A lone phenylalanine sits among the loops of this site, on a surface it shares with tyrosines, asparagines and several arginines. The target is a pentapeptide repeat-containing protein from Chloroflexota, possibly a single domain of it, and the binder is a helical minibinder of 70 residues. All structures and outcomes here are model predictions, and experiments might show otherwise.

Target sequence: MNDFTLEQIQEIVRKLERSQLSGANLSGSNLIRANLFGAFMNGADLHQANMRGANLGSAKLQQADLSEAKMDPVYLIRADLTGANLQNANLQNAVMYEANLTDANMRNTYLINTRLNGSNLRNADLSGAVMDSADLKRADLRGANLQNANLQNTDLTNTKYDRDTQWPKNFDPETAGAILITMSK

Starting binder: MKLKLSDLNKKAQKDIKEYMSTFEEFNDIEQYYDVAIFIAYEYGIDLDDLNLTDEEIKELVEWFKKLVKK

In silico complex, binder last:
Amino acid sequence: MNDFTLEQIQEIVRKLERSQLSGANLSGSNLIRANLFGAFMNGADLHQANMRGANLGSAKLQQADLSEAKMDPVYLIRADLTGANLQNANLQNAVMYEANLTDANMRNTYLINTRLNGSNLRNADLSGAVMDSADLKRADLRGANLQNANLQNTDLTNTKYDRDTQWPKNFDPETAGAILITMSK
Amino acid sequence: MKLKLSDLNKKAQKDIKEYMSTFEEFNDIEQYYDVAIFIAYEYGIDLDDLNLTDEEIKELVEWFKKLVKK
């Protein structure tokens, strides 16, 4: 039985910098404003966790389950989310500069006003994502699936894409300022 | 390059200030670097293009910290 008060728990979560949490079951947990900077959370279960205002800068979240997590806002600057499951997560207003989202499952993720500048989204599944007003300047979308994504007012200036990138119907990435990368020669 | 706090809108200033407040203290360059990246992007700068030294990174963050204190 846990004798900690809610106030004591909140103090504990602000001291999780660089903690060893790989594989931990944190589903549904209250991590509001937690300091998880540099935490090792590979394969952690964060399904439906409440991480509003949390610092996950430089966190290692490879293969973590963040599906349906509440992360509006959250700090994920330079976080490694390779292969993470973000399906249906709320990343509205998240700060994700230079995050690594290679191979991430981002189906139906809420990305309204999300700052994804410089992020690596290679081979990410963004199908159905709501990306209204997201900032993807200099991001890398090679191989990504954006079918049925809402890209209204999304900033794609200098965003990389290739022939494997799947865009929403009737979307012209070149007119939006994205850069086609060809490596066949 | 000369950066002014007034060149950032109030939301950007608040967001960076809140991010800095999540750290208990700044103990190493990786913490400074993450905050520097945030600052640079809000000014429209890609920090990686500037090739800054660790000391210059710390100076940028400390400069910003002084400016947002009241």

The binder meets the target through its first two helices and the loops that follow them. Edited residues are always the binder's, and each trial builds on the running best, initially the starting binder.

Trial 1 puts arginine in place of Glu24, Tyr33 and Glu42. Loop residue Glu24 touches target Lys15; in helix 2, Tyr33 rests on target Arg78, and Glu42 bonds to target Tyr97 and Arg115. Variant and running best are predicted to bind about the same, so the edits are dropped. Arg24 gains a salt bridge to target Glu17, perhaps offsetting repulsion between the other new arginines and target Arg78 and Arg115.

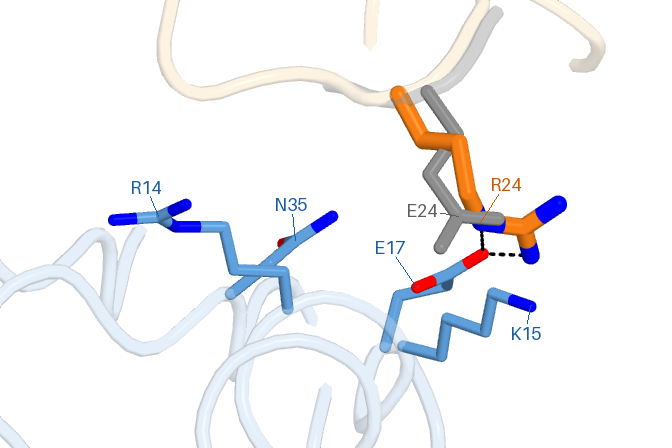
Arginine (orange) in place of Glu24 (gray), with target Arg14, Lys15, Glu17 and Asn35 (blue). Each close-up shows one of several predicted models, with close polar atoms joined by dashes; the text counts only contacts that most of the models share.

Trial 2 puts aspartate in place of Glu24, leucine in place of Asp34 and arginine in place of Glu42. Asp34, in helix 2, hydrogen-bonds to target Ser58 and pairs with target Arg78. Compared with the running best, these edits produce far looser predicted binding. Leu34 still touches target Phe37 and Ile77 but makes neither polar link, a likely cost, since Arg42 also appears in the neutral first trial.

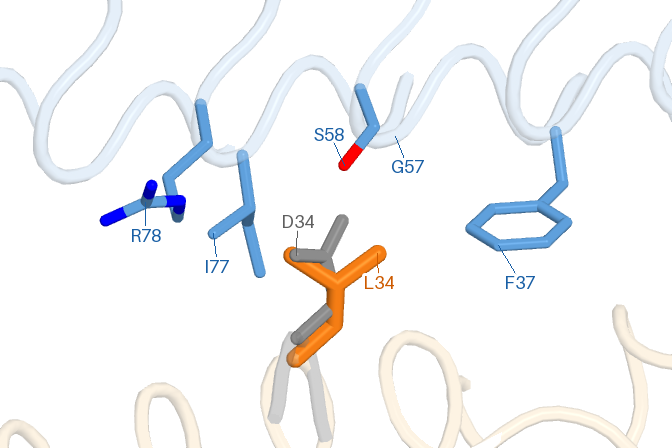
Leucine in place of Asp34, with target Phe37, Ser58, Ile77 and Arg78.

Trial 3 puts leucine in place of both Phe23, a loop residue lying against target Phe37, and Tyr33, beside target Arg78. By prediction, this variant binds far less tightly than the running best. Both leucines keep those partners, so the contacts explain little; lost ring-to-ring packing at position 23 is one possibility.

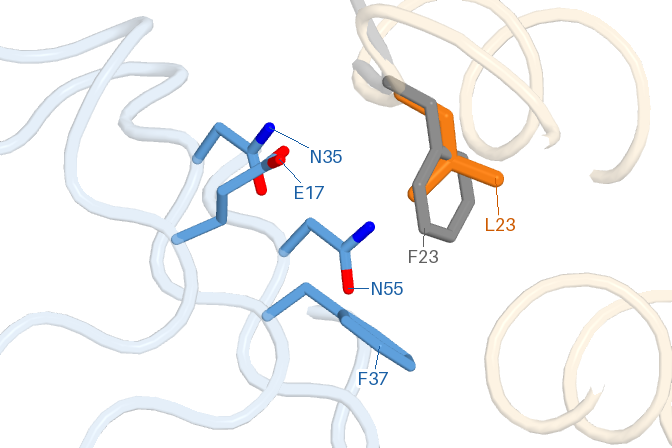
Leucine in place of Phe23, with target Asn35, Phe37 and Asn55.

Trial 4 puts glutamine in place of Thr22, glutamate in place of Asp28 and isoleucine in place of Asp34. Thr22, in helix 1, hydrogen-bonds to target Asn35 and Asn55, and loop residue Asp28 pairs with target Arg18. The computed call is greatly weakened binding. The variant cannot be placed reliably, though isoleucine's inability to bond to target Ser58 may contribute.

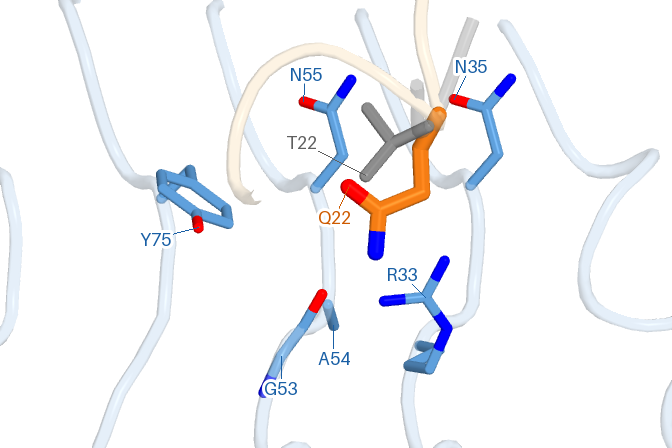
Glutamine in place of Thr22, overlaid on the earlier pose, with target Asn35 and Asn55.

Trial 5 puts lysine in place of Glu30, phenylalanine in place of Ile37 and arginine in place of Tyr41, all in helix 2. The first two old residues contact target Arg78, while Tyr41 meets target Tyr97, Glu98 and Asn117. Predicted affinity comes out far behind the running best. No dependable complex emerges; added positive charge plausibly suits this arginine-rich surface poorly.

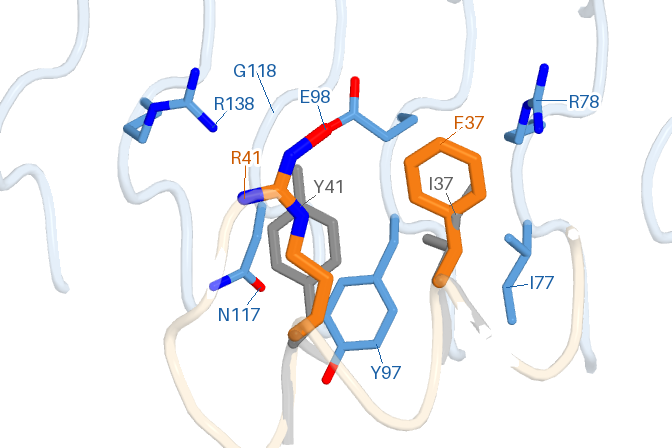
Arginine in place of Tyr41 and phenylalanine in place of Ile37, with target Arg78, Tyr97 and Glu98.

Trial 6 puts threonine in place of Glu24, glutamate in place of Tyr33 and histidine in place of Asp34, changing the partners of target Lys15, Arg78 and Ser58. Owing to these edits, the modelled complex strengthens, and the variant becomes the running best. Thr24 hydrogen-bonds to target Asn35 and the backbone of target Arg14, while Glu33 forms a salt bridge with target Arg78. His34 keeps the bond to target Ser58 and nestles against target Phe37, Gly57 and Ile77. A ring that both packs and bonds may suit this spot, but no edit can be credited alone.

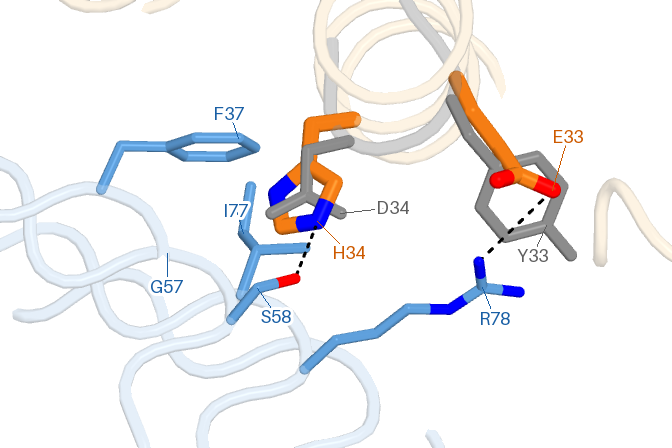
Histidine in place of Asp34 and glutamate in place of Tyr33, with target Phe37, Ser58 and Arg78.

Trial 7 puts glutamine in place of Tyr19, tyrosine in place of Gln31 and threonine in place of Tyr41. Tyr19, in helix 1, covers target Asn55, Tyr75 and Ile77; Gln31, in helix 2, bonds to target Glu17. Versus the running best, the variant is predicted to bind far more weakly. Its placement is uncertain, and lost packing from Tyr19 is one possible cause.

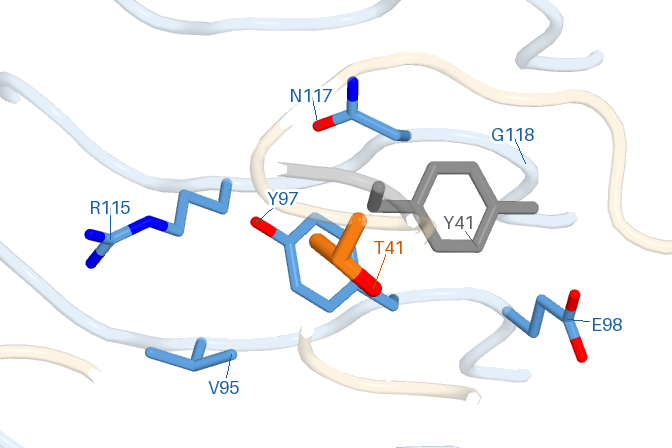
Threonine in place of Tyr41, overlaid on the earlier pose, with target Tyr97, Glu98 and Asn117.

Trial 8 puts tyrosine in place of Ile37 and methionine in place of Phe38. These helix 2 neighbours together cover target Tyr75, Ile77, Val95 and Tyr97. The edits produce much looser computed binding than the running best. Neither new side chain packs against target Ile77 or Tyr97, suggesting a poorer fit to this hydrophobic patch.

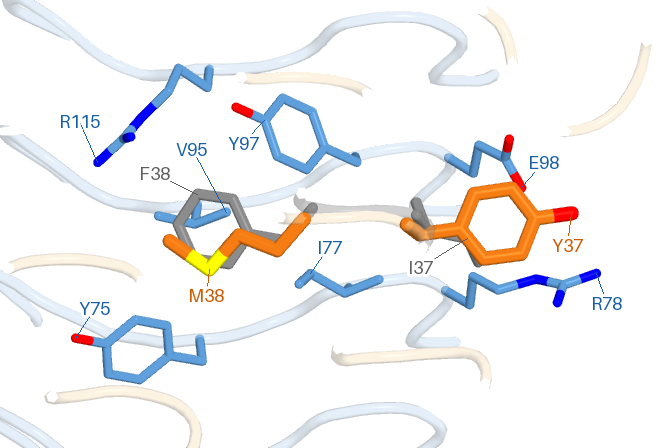
Methionine in place of Phe38 and tyrosine in place of Ile37, with target Ile77, Val95 and Tyr97.

Trial 9 puts tryptophan in place of both Glu18 and Glu42, and phenylalanine in place of Tyr19. Glu18, in helix 1, only grazes target Tyr75, Tyr19 lies against it, and Glu42 pairs with target Arg115. The variant is expected to bind far less tightly than the running best. Trp18 reaches target Arg33, but Phe19 loses target Asn55, Trp42 finds no lasting partner and Thr24 loses its hydrogen bonds. The lost polar contacts may outweigh the gains.

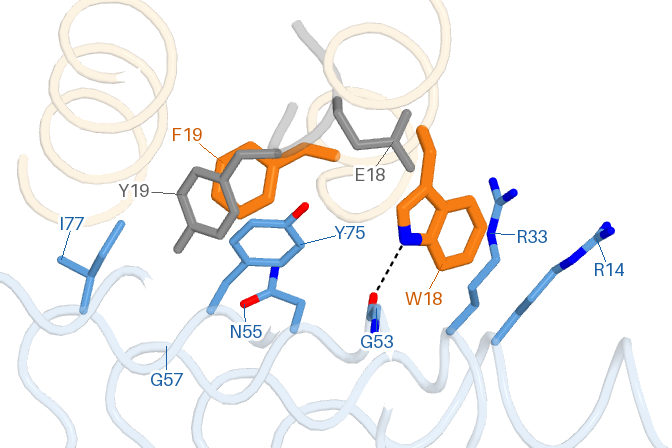
Phenylalanine in place of Tyr19 and tryptophan in place of Glu18, with target Arg33, Asn55 and Tyr75.

Trial 10 puts glutamine in place of Tyr19 and tryptophan in place of Tyr41, which lie on target Tyr75 and Tyr97 respectively. The prediction is sharply weakened binding relative to the running best. No trustworthy pose results; Gln19, shared with trial 7, is a suspect but is not isolated.

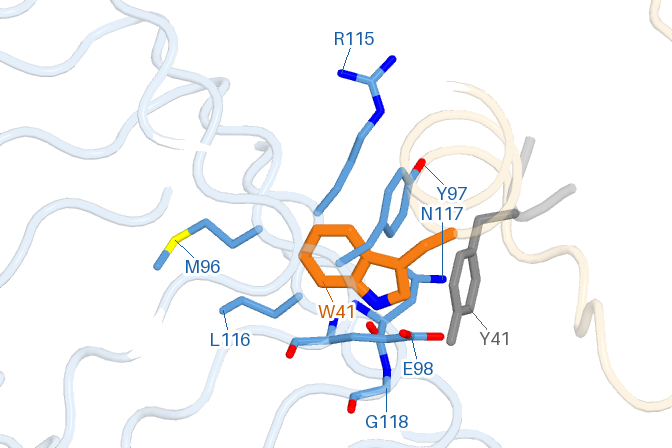
Tryptophan in place of Tyr41, overlaid on the earlier pose, with target Tyr97, Glu98 and Asn117.

Trial 11 puts asparagine in place of Phe23, against target Phe37, and tryptophan in place of Asp46, a loop residue near target Glu98. Modelled affinity comes out far behind the running best. The binding arrangement is unresolved, but losing the ring at position 23 may again matter.

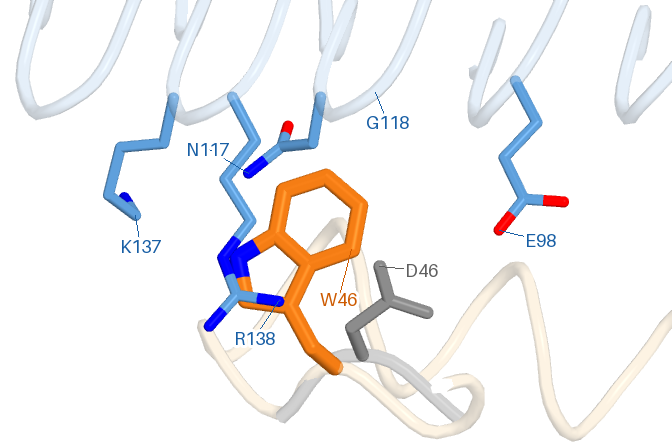
Tryptophan in place of Asp46, overlaid on the earlier pose, with target Glu98 and Arg138.

Trial 12 puts tyrosine in place of Glu30 and glutamine in place of both Glu33 and Tyr41. The glutamates pair with target Arg18 and Arg78 respectively, and Tyr41 bonds to target Glu98. With these edits, the predicted complex weakens greatly. Gln41 hydrogen-bonds to target Arg138, but both salt bridges vanish, along with Thr24's bonds, which probably costs more.

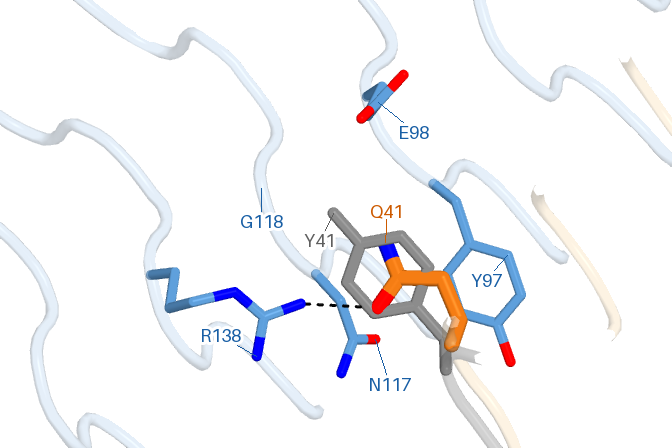
Glutamine in place of Tyr41, with target Tyr97, Glu98 and Arg138.

Trial 13 puts serine in place of Thr22 and glutamate in place of both Tyr41 and Trp63. Thr22 bonds to target Asn55, Tyr41 lies across target Tyr97 and Glu98, and Trp63, in helix 3, has no regular target contact. Versus the running best, the variant is predicted to bind tighter, and all three edits carry forward. Ser22 keeps the bond, while Glu41 hydrogen-bonds to target Asn117 and forms a salt bridge with target Arg138. That pairing may outweigh repulsion from target Glu98, though its share is not isolated.

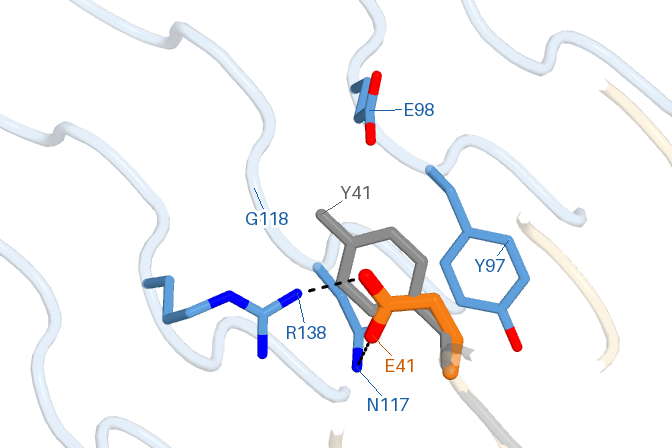
Glutamate in place of Tyr41, with target Glu98, Asn117 and Arg138.

Trial 14 puts threonine in place of Asp28 and alanine in place of Asp46. Asp28 pairs with target Arg18 but lies near target Glu17, and Asp46 lies near target Glu98. The edits produce tighter predicted binding, giving a new running best. Thr28 makes no lasting contact and Ala46 only brushes target Arg138, so relief of like-charge repulsion is the likely gain.

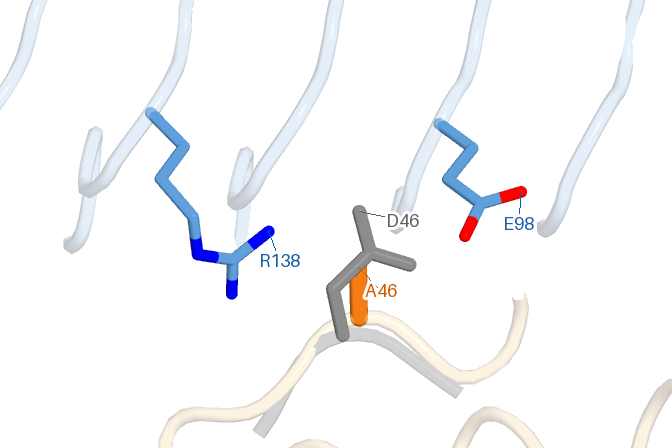
Alanine in place of Asp46, with target Glu98 and Arg138.

Trial 15 puts tyrosine in place of both Ser22 and Glu30, and tryptophan in place of Phe23. Ser22 bonds to target Asn55, Glu30 to target Arg18 and Ser58, and Phe23 touches target Phe37. The variant is expected to bind much less tightly than the running best. The new rings pack and make some new hydrogen bonds, but those old bonds and Thr24's disappear, perhaps because the added bulk shifts the loop.

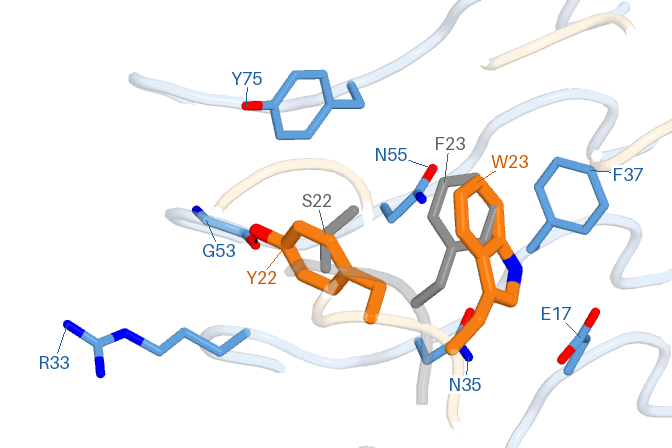
Tyrosine in place of Ser22 and tryptophan in place of Phe23, with target Phe37, Asn55 and Tyr75.

Trial 16 puts serine in place of Gly44 and lysine in place of Ile45, loop residues that only skim target Arg138. The computed call is greatly weakened binding. With no reliable pose, contacts cannot explain it; the turn may need glycine's flexibility, or target Arg138 may repel the lysine.

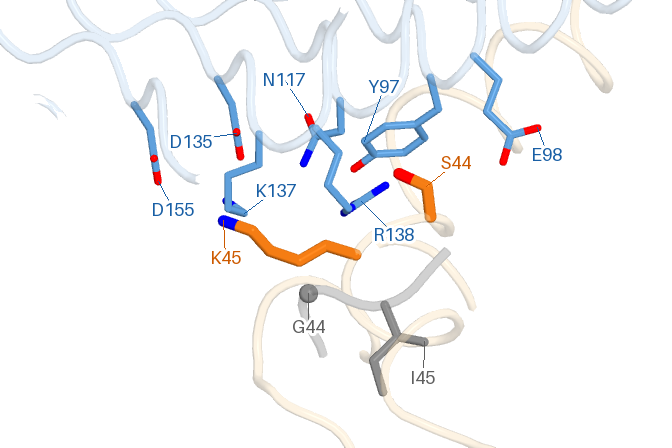
Lysine in place of Ile45 and serine in place of Gly44, overlaid on the earlier pose, with target Lys137 and Arg138.

The overall best is the trial 14 design, which carries the edits of trials 6, 13 and 14. It is predicted to bind far better than the start, with a confidently modelled interface.

Final binder: MKLKLSDLNKKAQKDIKEYMSSFTEFNTIEQYEHVAIFIAEEYGIALDDLNLTDEEIKELVEEFKKLVKK

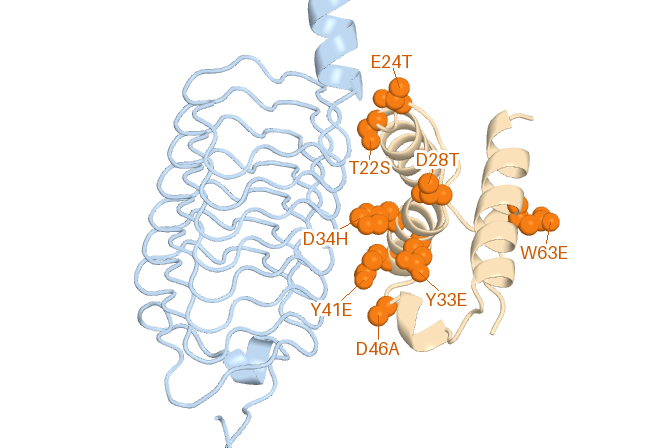
The final complex, with the target pale blue, the binder pale orange and the changed side chains as orange spheres.

The predictions favor a binder with well-fitted hydrophobic contacts: Phe23 against target Phe37, and Tyr19, Ile37 and Phe38 across target Tyr75, Ile77, Val95 and Tyr97. Beside these, they favor small hydroxyl side chains at binder positions 22 and 24, facing target Asn55 and Asn35, and a residue at 34, such as histidine, that packs while bonding to target Ser58.

Acids are favored where they meet arginines: binder Glu30, Glu33 and Glu41 pair with target Arg18, Arg78 and Arg138, and binder Asp15 and Glu42 with target Arg115. Small neutral residues are preferred at binder positions 28 and 46, near target glutamates.

On the binder, the predictions argue against aliphatic residues at 34, bulk at 22, rings at 37, replacing Tyr19, Phe23 or Glu30, and disturbing Gly44 and Ile45. Because every trial combines edits, each of these single-position preferences remains an inference.